# A nanobody against a DUF4783 domain

The nanobody covered a surface made mostly of β-strands on a DUF4783 domain-containing protein from Bacteroidales. All structures and outcomes here were computed, and none was tested experimentally.

Target: MYNFLKITCLLLPLLVCGRLSAQSQNPERLDVFTPISKYIVSGDAECLSAWFDENLDLSVIAQEGNASRNQAKRIIKAFFSSYTPRDFTITHTAEKANMKYALGNLSAGGENFTVTIFITTKGDGYKIQQFKIEKM

Starting nanobody: QVQLVESGGGLVQAGGSLRLSCGASGTIFSIIFMGWYRQASGKQRELVASILSDGNMKYADSVKGRFTISRDNAKNTVYLQMNSLKPEDTAVYYCKALELKGRRINSYWGQGTQVTVSS

This is the structural model for those sequences.
């Protein structure tokens, strides 16, 4: 059972969030926001949370605070259950030093949201340090 | 801390023009995004135009070619020039800014300015 990665593809051990050792399913390019966007629009809190740092700044509508990855997964899953994603479009991305961020528009549950995703380099990969869903 | 104040709204006839201003207090180097949103009565708020700190600009399809976003770093202000206004542009217009402070992005909204376009 795959969630693609790549349509492609995929694979591997028990977890098929599409970032395992053989990441070839989109041969044209890979960037960190492409898979994250796919998980947001598909409402896949499990695969999305694999990008969360162990603790992150989470803000969902009126509720914000520091959350563990597992707490954030549960909160995001509840959000996707209440607001089924229909469309997600990244409008801006940027980099500064070891930081990347993206701003996007999410259409979910008949409502519109702005999404802010802040990622930093951690070890040899990228982890989400801040994830914000704000009612537009 | 950033505070946003919008101005320049008003009543205008279709085909006319208005220029909205959004003054931001705070350090210029910490603002990474400024944008204009609008909310018509009974509708959801939508992005109209935005500008990044590097000058990259984006527009909603409904306003392309009629609206222009710009930024004056010396005045710490963002503008929305609205030309060829239509009745469907009637809305409250809100300014939004994102601040990068250390390792955190903070979001700020202005209070809004009414734009009314009469037939």
């Amino acid at each position: 059972m795959y969630n693609f990665l790549k349509i492609t593809c995929l694979l591997l051990p028990l977890l098929v969030c599409g970032r395992l050792s053989a990441q070839s399913q989109n041969p044209e390019r890979l960037d960190v926001f492409t898979p994250i966007s796919k998980y947001i629009v598909s409402g896949d809190a499990e695969c999305l949370s694999a990008w969360f740092d162990e603790n992150l700044d989470l803000s969902v509508i009126a509720q914000e605070g520091n959350a563990s990855r597992n707490q954030a997964k549960r909160i995001i899953k509840a959000f996707f259950s209440s607001y089924t994603p229909r469309d997600f479009t990244i409008t801006h991305t940027a980099e500064k030093a070891n930081m990347k961020y993206a701003l996007g528009n999410l259409s979910a549950g008949g409502e519109n949201f702005t999404v802010t995703i802040f990622i930093t380099t951690k070890g040899d990969g990228y982890k989400i340090q801040q994830f914000k869903i704000e009612k537009m | 801390q950033v505070q946003l104040v919008e101005s320049g709204g008003g009543l205008v006839q279709a085909g006319g023009s208005l220029r909205l201003s959004c003054g931001a207090s705070g350090t210029i180097f910490s603002i990474i995004f400024m944008g204009w949103y609008r909310q018509a009565s009974g509708k959801q708020r939508e992005l109209v135009a935005s500008i990044l700190s590097d000058g990259n600009m984006k527009y909603a399809d409904s306003v392309k070619g009629r609206f222009t976003i710009s930024r004056d770093n010396a005045k710490n202000t963002v503008y929305l020039q609205m030309n060829s206004l239509k009745p469907e542009d009637t809305a409250v217009y809100y300014c939004k800014a994102l601040e990068l402070k250390g390792r955190r992005i903070n979001s700020y909204w202005g209070q809004g300015t009414q734009v009314t376009v009469s037939s």

Numbering is sequential along each chain, not an antibody scheme. Each round altered the template, the best design so far. Residues belong to the nanobody unless marked as the target's.

## Round 1: L to W at position 98

L98, in CDR3, only grazed target L103. Tryptophan was predicted to be deleterious. It lay against target Y101, A102, L103 and T116, so broader contact did not explain the result.

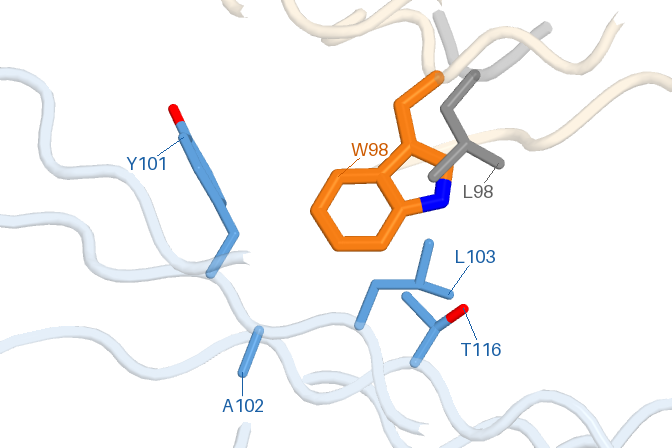
L to W at position 98 near target Y101, A102, L103 and T116, with the old side chain gray, the new orange and the target blue. Throughout, dashed lines are the polar contacts of just the one model drawn; the text goes by what most predictions agree on, which may be fewer bonds.

## Round 2: K to R at position 58, R to S at position 103

K58, in CDR2, hydrogen-bonded to the backbone of target T91 and touched target H92. R103, in CDR3, met target F118 and hydrogen-bonded to target T120. Together the substitutions were expected to hurt. R58 preserved lysine's contacts, whereas S103 lost the hydrogen bond and scarcely reached the ring, making it the likelier cause.

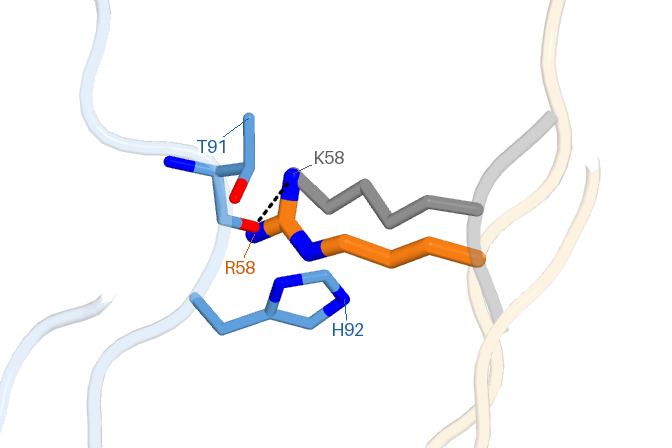
K to R at position 58, with target T91 and H92.

## Round 3: S to E at position 53

S53, in CDR2, had no lasting target contact. Glutamate was predicted to strengthen binding and entered the template. It formed a salt bridge with target K96, probably because it supplied both reach and a complementary charge.

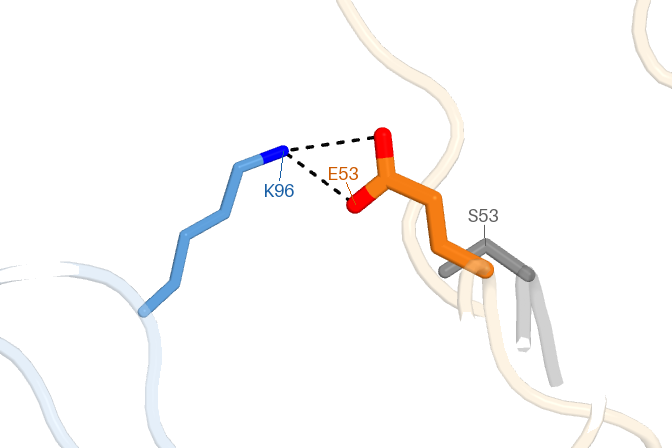
S to E at position 53, with target K96.

## Round 4: L to W at position 52, L to N at position 98

L52 rested against target H92, and L98 brushed target L103. This pair was predicted to be harmful. N98 remained marginal, while W52 met target T91 and H92. F33, S50 and K58 all lost contact with that histidine, suggesting that the bulky ring displaced its neighbors.

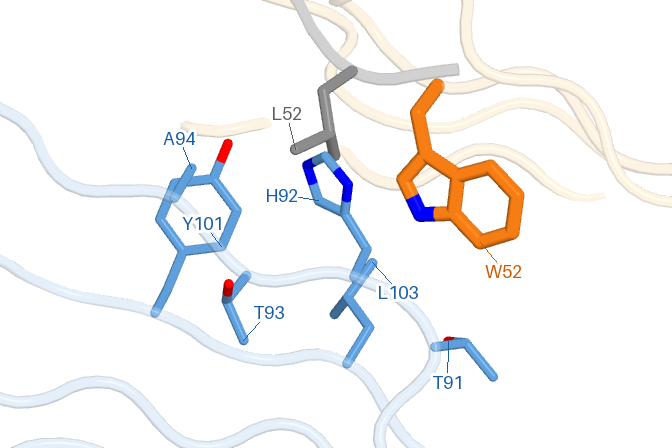
L to W at position 52, with target T91, H92, T93, A94, Y101 and L103.

## Round 5: F to M at position 33, I to L at position 105

F33, in CDR1, touched target H92 and L103. I105, in CDR3, lay against target Y101, T116 and F118, its backbone hydrogen-bonded to target Q130. The changes were expected to reduce affinity sharply. L105 retained those contacts, but M33 lost the histidine, hinting that an aromatic ring mattered there.

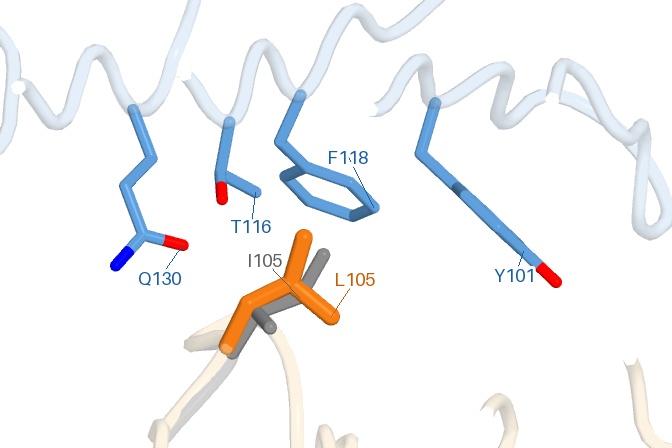
I to L at position 105, with target Y101, T116, F118 and Q130.

## Round 6: I to P at position 32, K to E at position 58

I32 leaned on target Y101, and K58 on target T91 and H92. The combination was predicted to be strongly deleterious. No reliable binding arrangement emerged, so neither proline's backbone constraint nor the charge reversal could be singled out.

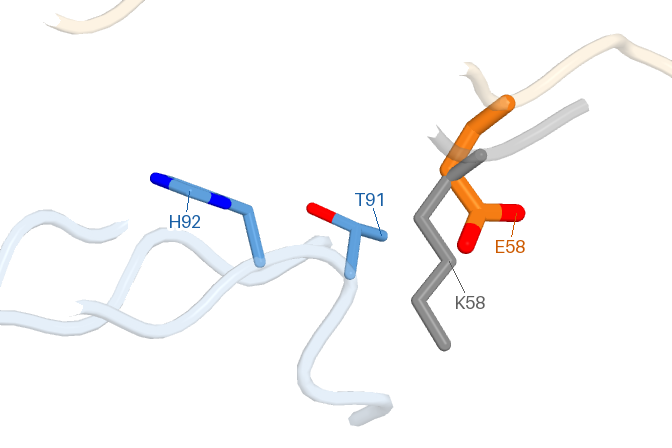
K to E at position 58, with target T91 and H92.

## Round 7: I to V at position 32, L to A at position 52

I32 contacted target Y101, and L52 target H92. Shortening both was predicted to be neutral, and the template stood. V32 held the tyrosine and added a backbone hydrogen bond to it, while A52 largely withdrew from the histidine. Leucine's bulk appeared dispensable, though opposing effects could have cancelled.

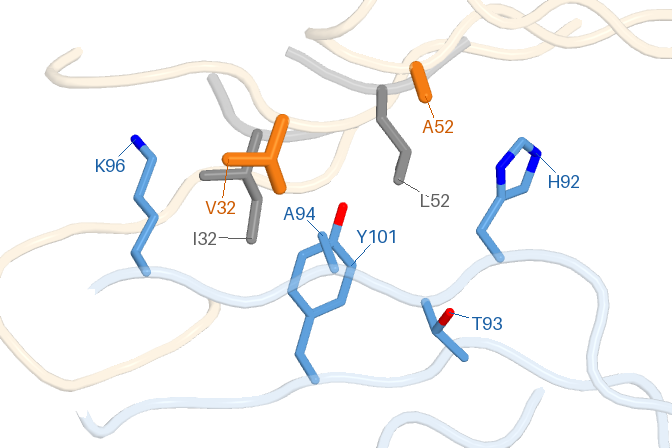
I to V at position 32 and L to A at position 52, with target H92, T93, A94, K96 and Y101.

## Round 8: I to L at position 32

I32 still sat against target Y101. Its isomer was predicted to weaken binding. Leucine kept that contact, but framework Y37 lost target M136, perhaps because different branching shifted the nanobody.

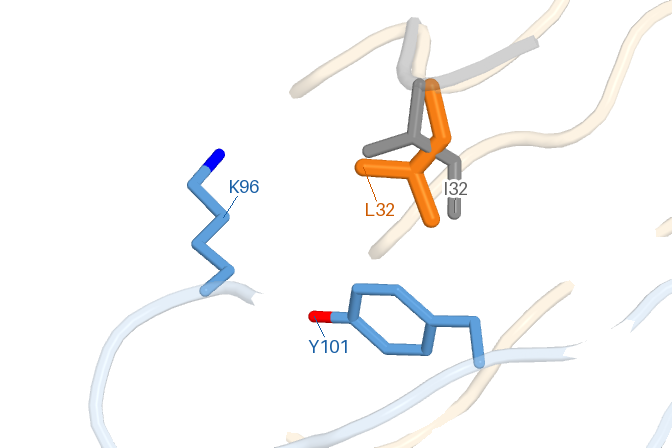
I to L at position 32, with target K96 and Y101.

## Round 9: L to W at position 98

With E53 now present, L98 still only skimmed target L103. Tryptophan was expected to hurt badly. The complex could not be modelled with confidence, leaving no contacts to explain why.

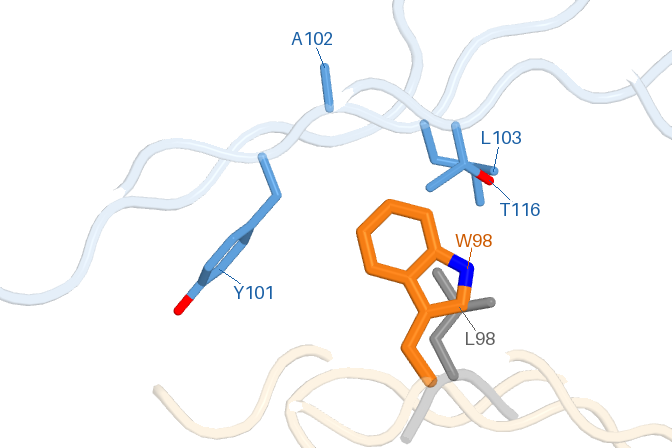
L to W at position 98, with target Y101, A102, L103 and T116.

## Round 10: R to P at position 103

In this template, R103 lightly touched target F118 and T120. A large harmful effect was predicted for proline. It only grazed the phenylalanine, and Y37 lost target M136. Proline may have distorted CDR3 as well as shortening its reach.

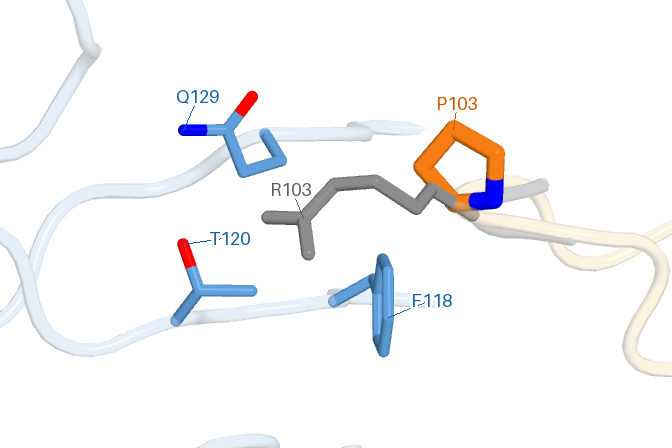
R to P at position 103, with target F118, T120 and Q129.

## Round 11: L to G at position 52, N to D at position 106

L52 bordered target H92, while N106, in CDR3, had no stable partner on the target. The pair was predicted to be beneficial, and both were carried forward. G52 hardly met the histidine, S50 and K58 lost contacts with it, and D106 remained unpartnered. Extra room or altered charge may have helped, but the contacts offered no explanation.

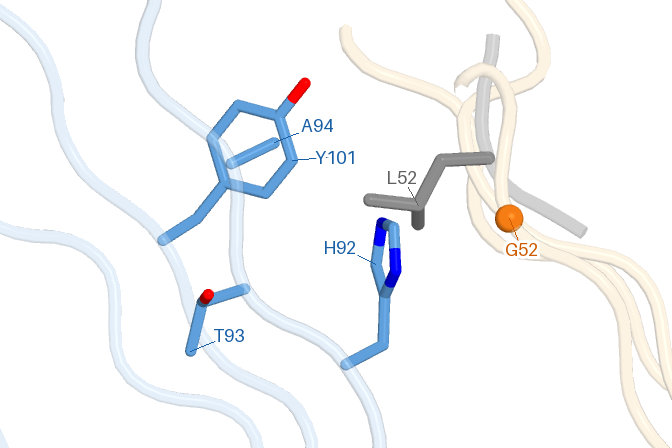
L to G at position 52, with target H92, T93, A94 and Y101.

## Round 12: E to D at position 53, R to S at position 104

E53 paired with target K96 and hydrogen-bonded to target Y101, while R104 formed a salt bridge with target D57. These substitutions were predicted to weaken binding greatly. D53 kept its salt bridge but not the tyrosine bond, and S104 lost the charge pairing. Either loss could have been responsible.

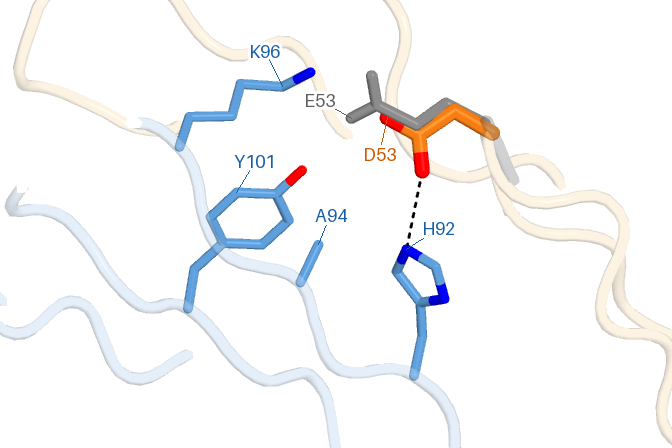
E to D at position 53, with target H92, A94, K96 and Y101.

## Round 13: L to W at position 98

In the template carrying G52 and D106, L98 nestled against target L103. Tryptophan was expected to enhance affinity and was kept. It contacted target L103 and T114 and hydrogen-bonded to target T116. F33 gained target T93 and A94, and S50 made a backbone hydrogen bond to target H92, although the bonds from K96 to target T114 and W109 to target E134 disappeared. Since tryptophan had been unfavorable in rounds 1 and 9, the intervening substitutions probably allowed a fit that accommodated it.

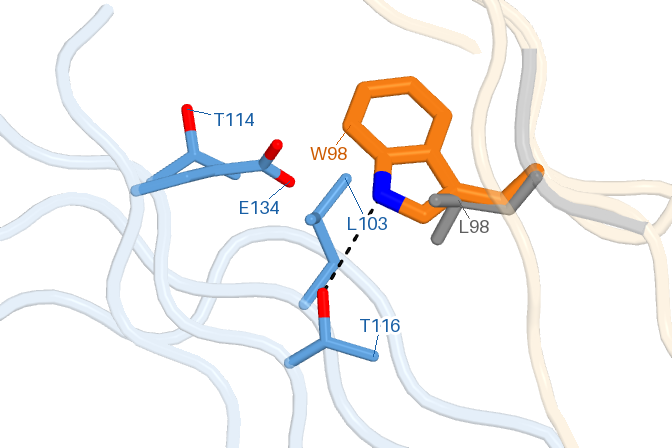
L to W at position 98, with target L103, T114, T116 and E134.

## Round 14: G to A at position 52, R to D at position 103

G52 lay just within reach of target H92, and R103 rested on target F118. Changing both was expected to hurt. A52 pressed against the histidine as S50 loosened its packing there, and D103 had only a glancing contact with the phenylalanine. Losing arginine was a plausible cause, consistent with rounds 2 and 10, though alanine may have contributed.

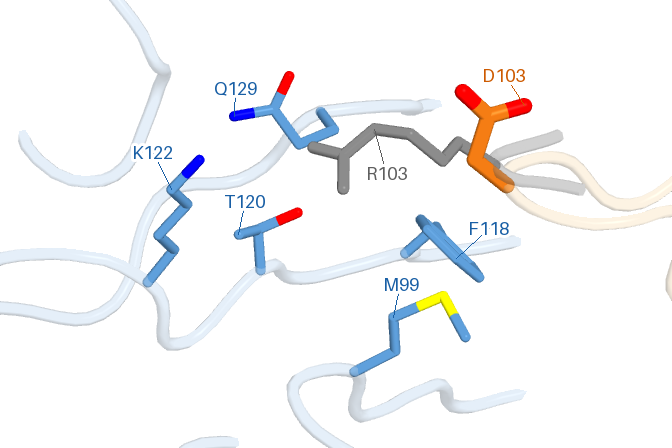
R to D at position 103, with target M99, F118, T120, K122 and Q129.

## Round 15: F to S at position 33, S to K at position 50

F33 covered target H92, T93, A94 and L103, and S50 hydrogen-bonded to target H92. The prediction for this pair was strongly deleterious. S33 retained only faint contacts, and K50 turned to target T91 and L103. I51 lost its backbone bond to the histidine, and W98 lost target T114 and T116, suggesting a disturbance across the interface.

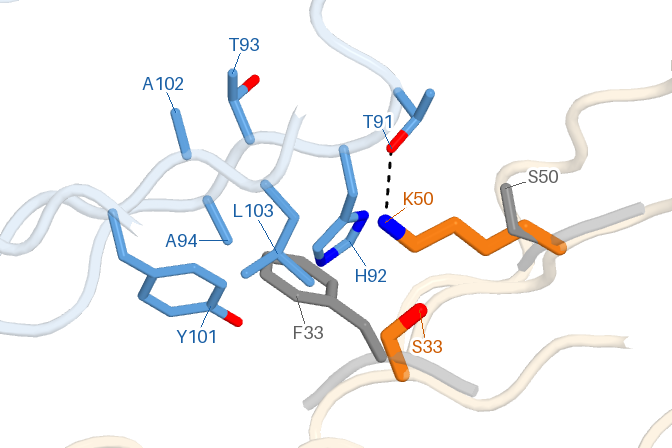
F to S at position 33 and S to K at position 50, with target T91, H92, T93, A94, Y101, A102 and L103.

## The resulting nanobody

The best design came from round 13 and carried G52, E53, W98 and D106. Its interface was modelled with confidence, and it was predicted to bind far more strongly than the starting nanobody.

Final sequence: QVQLVESGGGLVQAGGSLRLSCGASGTIFSIIFMGWYRQASGKQRELVASIGEDGNMKYADSVKGRFTISRDNAKNTVYLQMNSLKPEDTAVYYCKAWELKGRRIDSYWGQGTQVTVSS

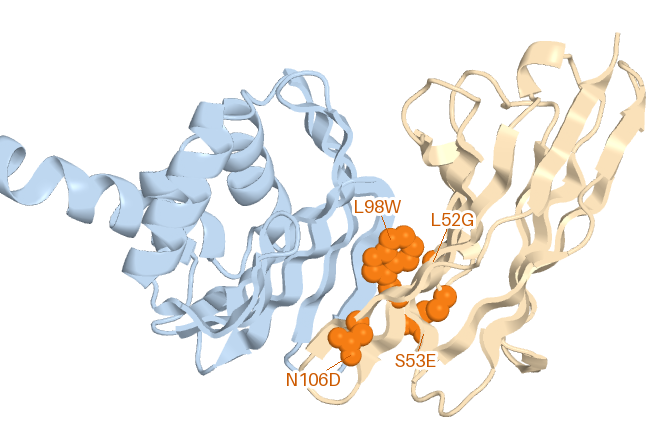
The final complex, with the target pale blue, the nanobody pale orange and side chains that differ from the start as orange spheres.

## What this target wanted

The predictions favored nonpolar contact across the strands: aromatic F33 over target H92 to A94 and L103, β-branched I32 against target Y101, and I105 against target Y101 and T116. Beside target H92 they favored small residues, with S50 and the I51 backbone supplying hydrogen bonds. Bulky W98 was favorable only once G52 and D106 were present.

Charged residues completed the interface, with R103 on target F118, R104 pairing with target D57, and K96 with target E134. Glutamate was favored at position 53, although in the final model target K96 hydrogen-bonded to S30 instead.

The predictions argued against leucine at position 32 and proline at position 103. On evidence from paired substitutions, they also discouraged bulk at positions 50 and 52, removing the ring at position 33, and other replacements of the CDR3 arginines.